# Substitutions in a minibinder directed at an Arthrobacter HPt domain

The target was an HPt (histidine phosphotransfer) domain-containing protein from an unclassified Arthrobacter, and the sequence used may represent only one of its domains.

Target sequence: MPLVDPVVLQDLEDELGQPDLVTNFAKDYVRLWEQRERRLIASLANQDRAAALDAVISLKVSSTMVGALRLAGLAQALESAVRRGDLGGGFFPELISAHGWATVNELRAQYLQHRG

The site lay almost entirely on helices and mixed nonpolar, polar and charged side chains. The starting minibinder had 74 residues and could not be placed on the target with confidence.

Starting sequence: MSKKLEKILEELFKNAKTPSELLRAIAKFLTDGAGSPPSGISDDEIVRIIRRAIRRFLREHRKKRDDDDDDDDD

In silico complex, binder last:
Amino acid sequence: MPLVDPVVLQDLEDELGQPDLVTNFAKDYVRLWEQRERRLIASLANQDRAAALDAVISLKVSSTMVGALRLAGLAQALESAVRRGDLGGGFFPELISAHGWATVNELRAQYLQHRG
Amino acid sequence: MSKKLEKILEELFKNAKTPSELLRAIAKFLTDGAGSPPSGISDDEIVRIIRRAIRRFLREHRKKRDDDDDDDDD
Repeated sequence: MPLVDPVVLQDLEDELGQPDLVTNFAKDYVRLWEQRERRLIASLANQDRAAALDAVISLKVSSTMVGALRLAGLAQALESAVRRGDLGGGFFPELISAHGWATVNELRAQYLQHRG
Repeated sequence: MSKKLEKILEELFKNAKTPSELLRAIAKFLTDGAGSPPSGISDDEIVRIIRRAIRRFLREHRKKRDDDDDDDDD
């Protein structure tokens, strides 16, 4: 079962009429993933609720835009936990990290490999 | 509420010279963490606002908007 819904990116290409723009947007998502991951993990480790909310909402929105709907769903679950004040969930960072890297690898292999 | 996001997008539009620069700026914005919305805006709404703004920028960059054809043959 795919981590990235290819219909989402195809619809964006059709909507914008410039497939290269969507390719570059997906490339940026892949390129910036590690920075996003580090900021999320650090915010949780520092018990910084405002920074954690900012990072997880950014993750959810960007993941939704590229069709990474499972990662977006995990981000939504983490957002709910952060809003409740639960920043101490140890397995959430590992779960998000593992799915994020898997998502990035899927984007590279399935969408980006043939688009430059 | 959505005026904050629209202001941010307008600032990105002001600084972008090409559609590629705009999309890169949006990707960086979403990564650098200024994406916490005001209360009352859903994440789906944020996504729709961003996509609509990109569409508007692309129309203005490629072709001038034609208001006399706006809603029928328009």

All structures and binding changes described here were predicted by computation, not observed. Each design was made from, and compared with, the best one so far, termed the incumbent.

## 1. P38M

The substitution P38M was made in a binder loop, and the predicted outcome was a large improvement in binding. The complex now had a defined pose, with Met38 resting against target Ile57 and Val61. Methionine probably supplied a flexible nonpolar anchor, although removing proline may also have freed the backbone. This design became the incumbent.

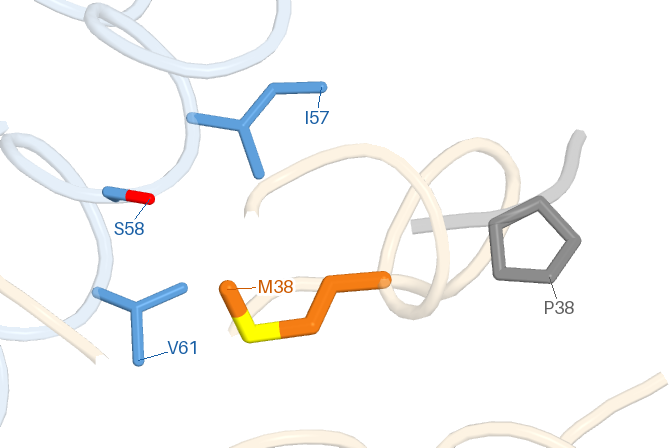
P38M near target Ile57, Ser58 and Val61, with the old binder superposed on the new pose, the old side chain gray, the new one orange and target residues blue. In every panel, a dashed line is a polar contact in that particular model; a bond that most other predictions lack is treated as absent in the text.

## 2. G33V

G33V greatly impaired predicted binding and was discarded. In the binder loop, Gly33 had only grazed target Arg39, Asp54, Ala55 and Ser58, and valine kept faint contact with Arg39 and Ser58. Such marginal contacts hardly explained the loss; the loop may have needed a conformation that a branched residue resists.

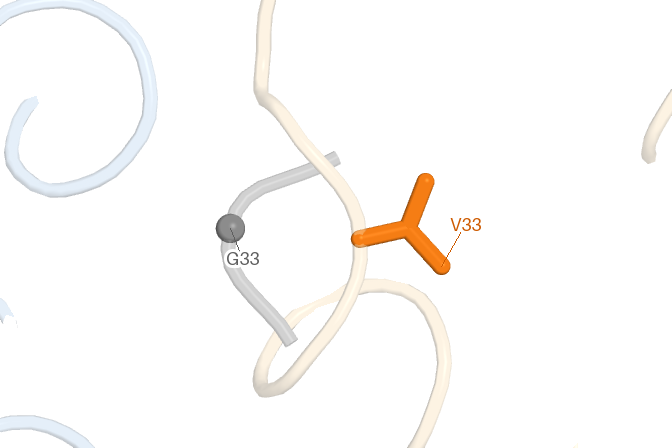
G33V, with the old binder superposed on the new pose and no target residue near enough to be drawn.

## 3. A34G

A34G appeared beneficial to binding in the model. This loop position gave up its backbone hydrogen bond to target Ser58, and binder Asp32 lost one to target Gln35, but the backbone of binder Gly35 gained one to target Asp54. The loop may have settled more comfortably without the methyl group. The substitution was carried forward.

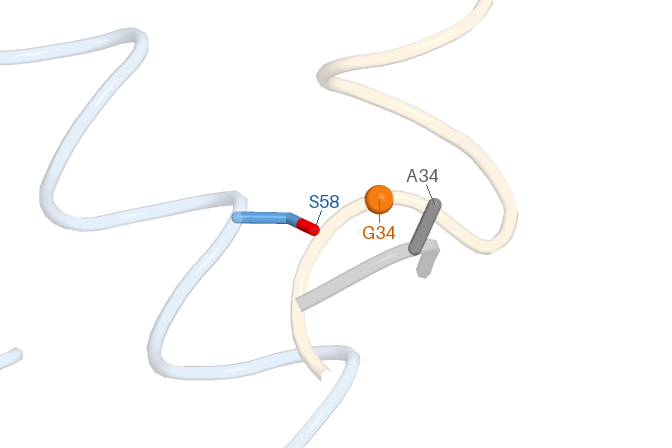
A34G beside target Ser58.

## 4. D32N and S39E

Against the incumbent, D32N with S39E was predicted to roughly tie on binding. In the binder's second helix, position 32 exchanged a salt bridge with target Arg39 for a hydrogen bond to target Gln35. In the loop, Glu39 replaced serine's hydrogen bond to target Arg83 with a salt bridge and also touched target Ile57. The ion pairs lost and gained may have offset each other. Neither substitution was kept.

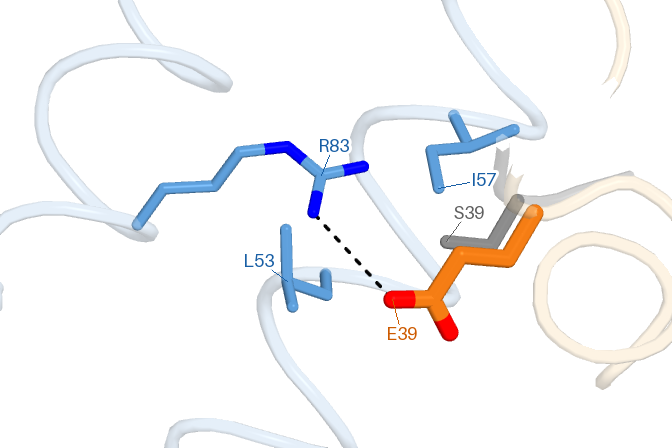
S39E with target Leu53, Ile57 and Arg83.

## 5. L30Y and D43Q

For the binder carrying L30Y and D43Q, predicted association was strongly disfavored relative to the incumbent, and no reliable pose remained. Leu30, in the second helix, had packed against target Val61 and Ser62 and made a backbone hydrogen bond to target Arg36. Asp43, in the third, had formed a salt bridge with target Lys60. Tyrosine may have been too bulky, but the two effects could not be separated. Both substitutions were dropped.

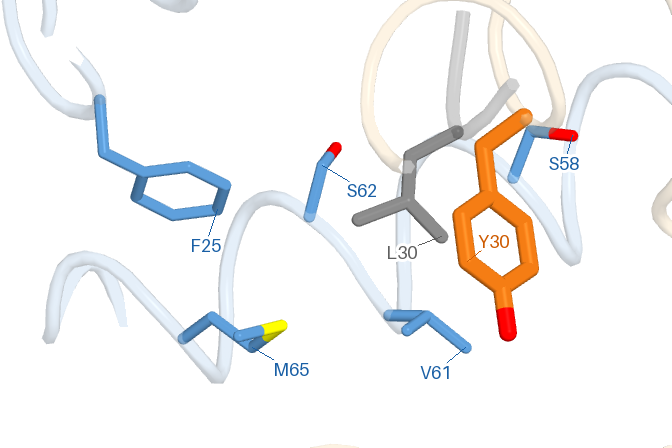
L30Y among target Phe25, Ser58, Val61, Ser62 and Met65.

## 6. G35L and M38L

G35L and M38L were introduced together, and predicted binding declined. Binder Leu35 packed against target Ile57 and Ser58, keeping the backbone hydrogen bond to Asp54 but losing that to Ser58. Binder Leu38 made no stable contact, and Asp32 lost its salt bridge to target Arg39. New loop contacts with target Asp54 apparently did not compensate for these losses. The incumbent stood.

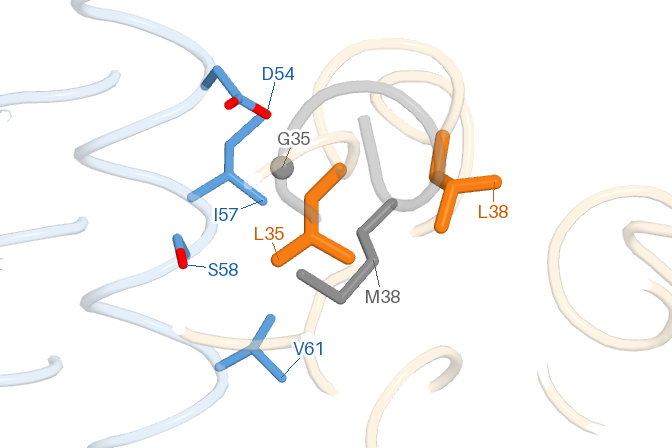
G35L and M38L with target Asp54, Ile57, Ser58 and Val61.

## 7. L30I

L30I weakened predicted binding and was not retained. Isoleucine still met target Val61 and Ser62, and added Ser58, but its backbone hydrogen bond moved from target Arg36 to Ser58. Binder Ala27, Thr31 and Asp32 lost contacts with target Asp28, Arg36 and Arg39, respectively. Branching next to the backbone may have shifted the helix.

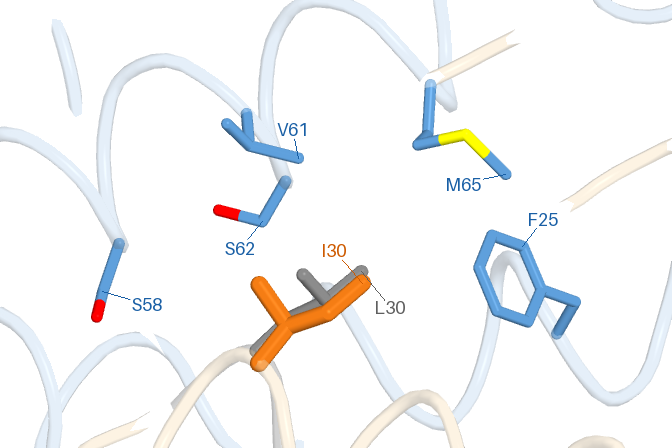
L30I among target Phe25, Ser58, Val61, Ser62 and Met65.

## 8. S36K

S36K appeared inconsequential for predicted binding. Binder Ser36 had made a backbone hydrogen bond to target Asp54, whereas lysine only brushed that residue and formed no salt bridge despite its complementary charge. The hydrogen bond thus seemed dispensable, though serine was retained.

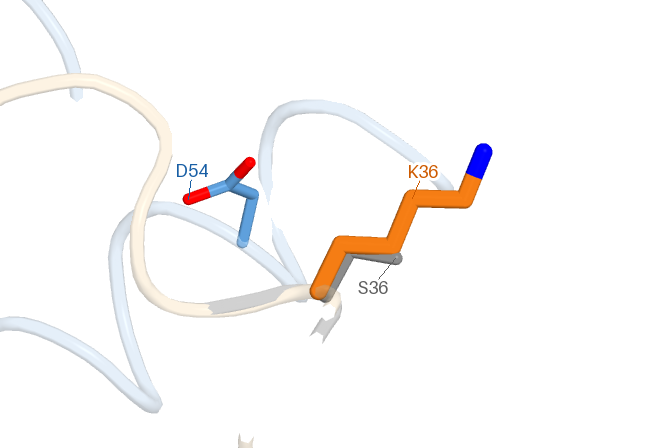
S36K near target Asp54.

## 9. L30H and G40D

Against the incumbent, L30H with G40D was expected to lose heavily on binding. The pose became uncertain, leaving no new contacts to interpret. Histidine put a polar ring where leucine had met target Val61, and aspartate replaced a loop glycine that had lightly touched target Arg83. Either could have contributed, and both were discarded.

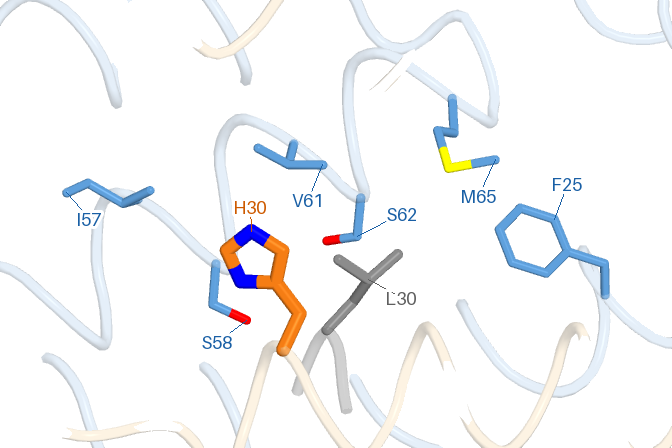
L30H among target Phe25, Ile57, Ser58, Val61, Ser62 and Met65.

## 10. T31R and R55N

With T31R and R55N, modelled association was much less favorable than for the incumbent. In the binder's second helix, Arg31 stayed against target Leu32 and hydrogen-bonded to Gln35 and Arg39, but lost threonine's packing and hydrogen bond with Arg36. In the third, Asn55 reduced a salt bridge with target Glu15 to a hydrogen bond. Binder Asp32 also lost its salt bridge. Added positive charge near the target's arginines and weaker pairing with Glu15 were both plausible causes. The pair was rejected.

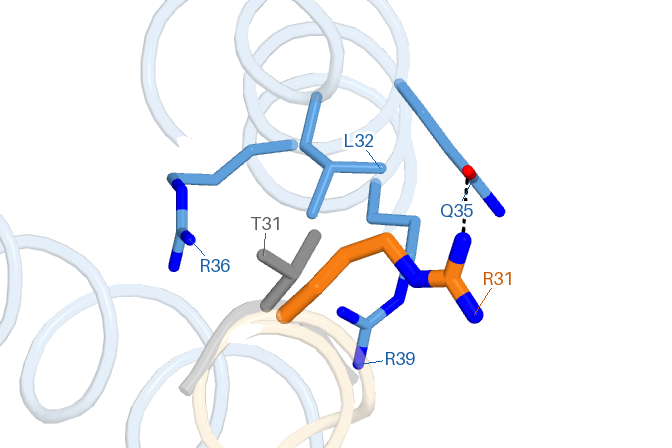
T31R with target Leu32, Gln35, Arg36 and Arg39.

## 11. P19G and D43A

The binder next received P19G and D43A, and the predicted outcome was an improvement. Gly19, in the second helix, largely gave up proline's contact with target Leu21. Ala43 still packed against target Lys60, without the salt bridge, while binder Asp32 regained its hydrogen bond to target Gln35. These contacts did not readily explain the gain, but suggested that the Lys60 ion pair was unnecessary. This design became the incumbent.

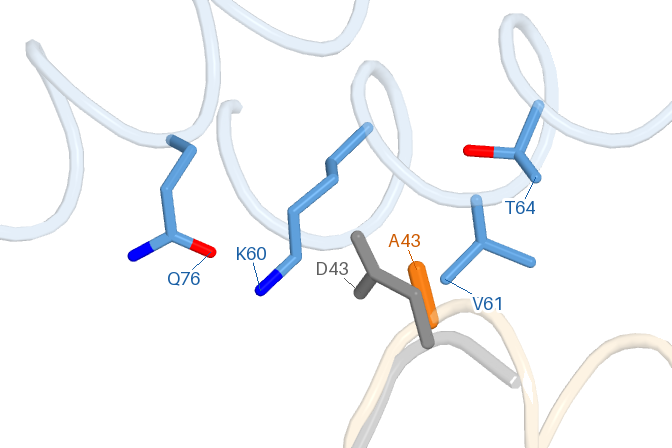
D43A with target Lys60, Val61, Thr64 and Gln76.

## 12. R24H and R51Q

R24H with R51Q severely impaired predicted binding. Binder His24 made a hydrogen bond in place of a salt bridge to target Asp28, while binder Gln51 kept contact with target Leu12 but lost Glu15. Losing the two ion pairs probably outweighed any relief of repulsion between binder Arg24 and target Arg31. Both arginines were retained.

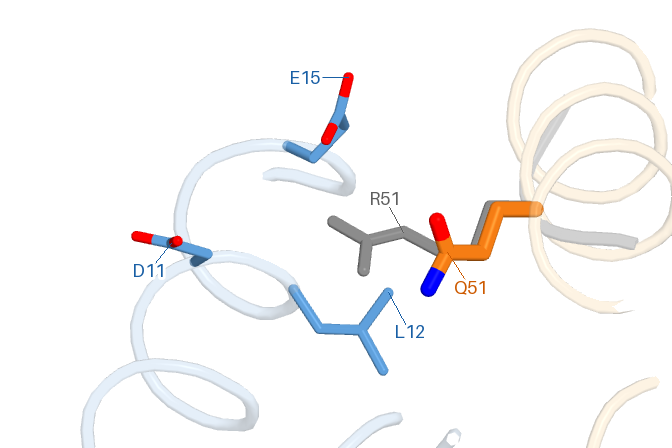
R51Q with target Asp11, Leu12 and Glu15.

## 13. S36I and A43R

S36I with A43R appeared highly detrimental to binding in the model. Binder Ile36 lost the backbone hydrogen bond to target Asp54. Binder Arg43 reached beyond target Lys60 to Val61 and Thr64, hydrogen-bonding to the latter. However, binder Met38 left Val61, and Gly35 lost its hydrogen bonds to target Asp54 and Ser58. Either bulkier residue may have displaced the loop, and neither was kept.

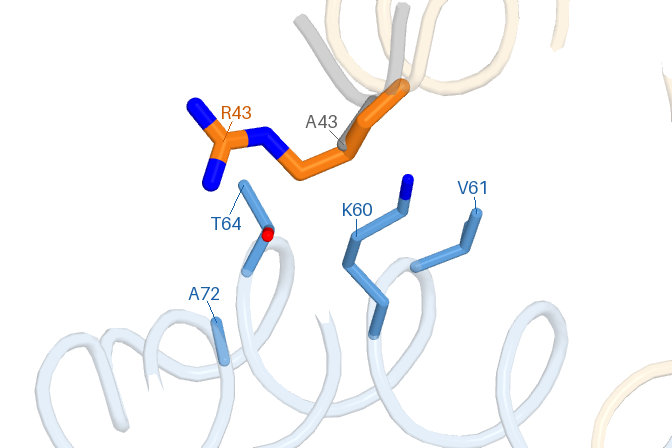
A43R with target Lys60, Val61, Thr64 and Ala72.

## 14. S20R and G34S

Against the incumbent, S20R with G34S was predicted to win on binding. In the second helix, Ser20 had scarcely reached the target, whereas Arg20 lay against target Asn24 and formed a salt bridge with Asp28. Binder Ser34 made only faint contacts, while Gly33 gained a backbone hydrogen bond to target Arg39 and Gly35 lost one to target Ser58. The new ion pair was a plausible cause, though it was not tested alone. Both substitutions were carried forward.

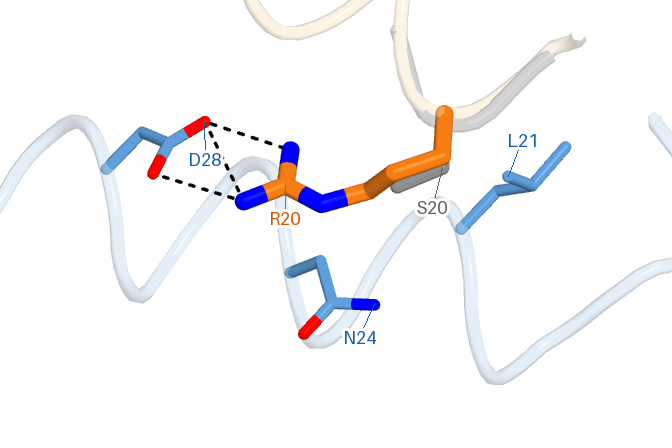
S20R with target Leu21, Asn24 and Asp28.

## 15. L30Q

For the binder carrying L30Q, predicted association was strongly disfavored, and the design was discarded. This substitution alone removed any dependable pose. Glutamine is close to leucine in size, so its polar amide was probably ill suited to the surface around target Val61.

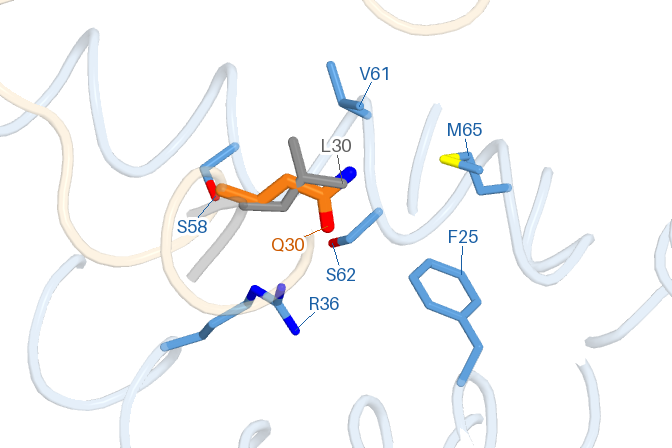
L30Q among target Phe25, Arg36, Ser58, Val61, Ser62 and Met65.

## 16. L23M

L23M was made in the second helix, with essentially no change in predicted binding. Methionine packed against target Leu21 and Phe25 as leucine had, and binder Ala27 regained contact with target Asp28. Either nonpolar side chain seemed adequate, and leucine was kept.

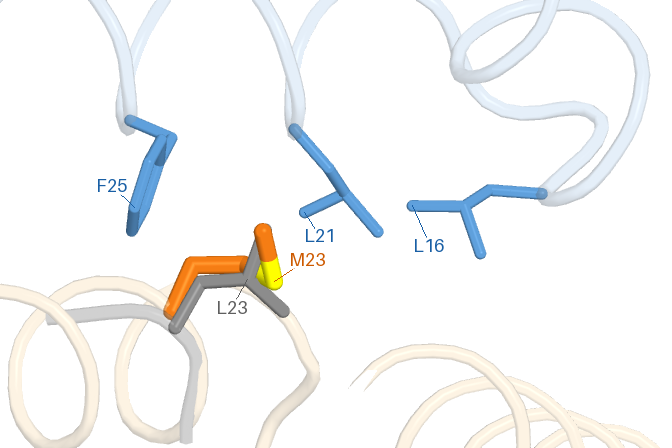
L23M with target Leu16, Leu21 and Phe25.

## 17. L30I

L30I, now made in the later incumbent, again impaired predicted binding and was dropped. Packing against target Val61 and Ser62 persisted and extended to Ser58, and the backbone hydrogen bond again moved from target Arg36 to Ser58. The repetition suggested that shape mattered here as well as hydrophobicity.

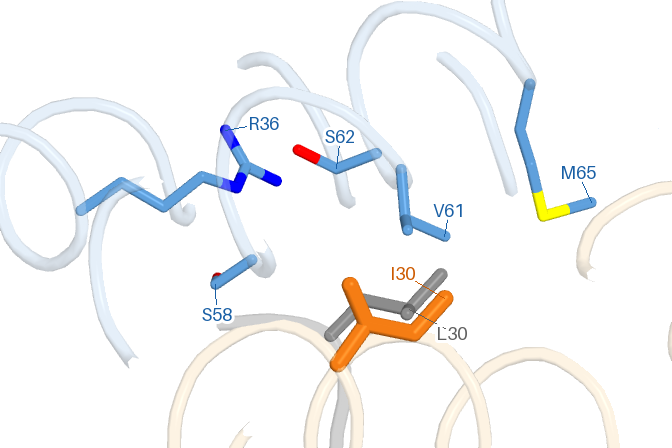
L30I among target Arg36, Ser58, Val61, Ser62 and Met65.

## What the target favored

Design 14 was the best overall, with a confidently modelled interface and far better predicted binding than the start. Its net substitutions were P19G, S20R, A34S, P38M and D43A.

Final sequence: MSKKLEKILEELFKNAKTGRELLRAIAKFLTDGSGSPMSGISADEIVRIIRRAIRRFLREHRKKRDDDDDDDDD

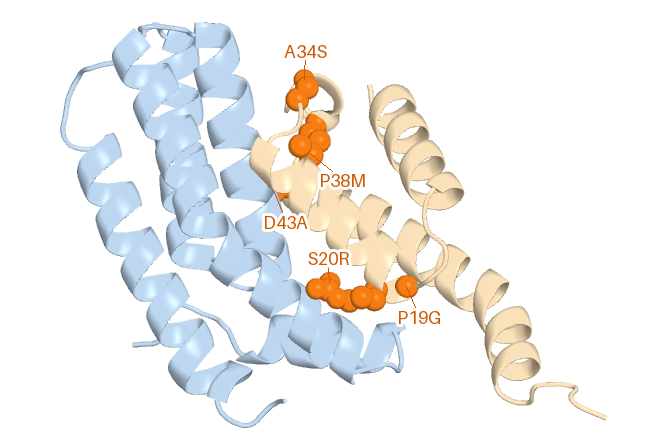
The final complex, with the target pale blue, the binder pale orange and side chains that differ from the start as orange spheres.

The predictions favored two nonpolar anchors on the binder: Met38 against target Ile57 and Val61, and Leu30 against target Val61 and Ser62. Leucine or methionine served at binder position 23, beside target Leu21 and Phe25. Binder Ile46, Val47, Ile50, Ile54 and Leu58 covered further nonpolar surface, including target Leu16 and Met65, but were never varied.

Around this core, the favored design placed binder Arg20 and Arg24 by target Asp28, binder Arg51 and Arg55 by target Glu15, and the small polar Thr31 by target Arg36. Small residues suited binder positions 33 to 35 and 43. Most of these preferences rested on paired substitutions and were correspondingly less certain.

The predictions argued most directly against valine at binder position 33 and glutamine or isoleucine at position 30. They also disfavored designs that neutralized the arginines facing the target's acidic residues, or that added contacts while dislodging Met38.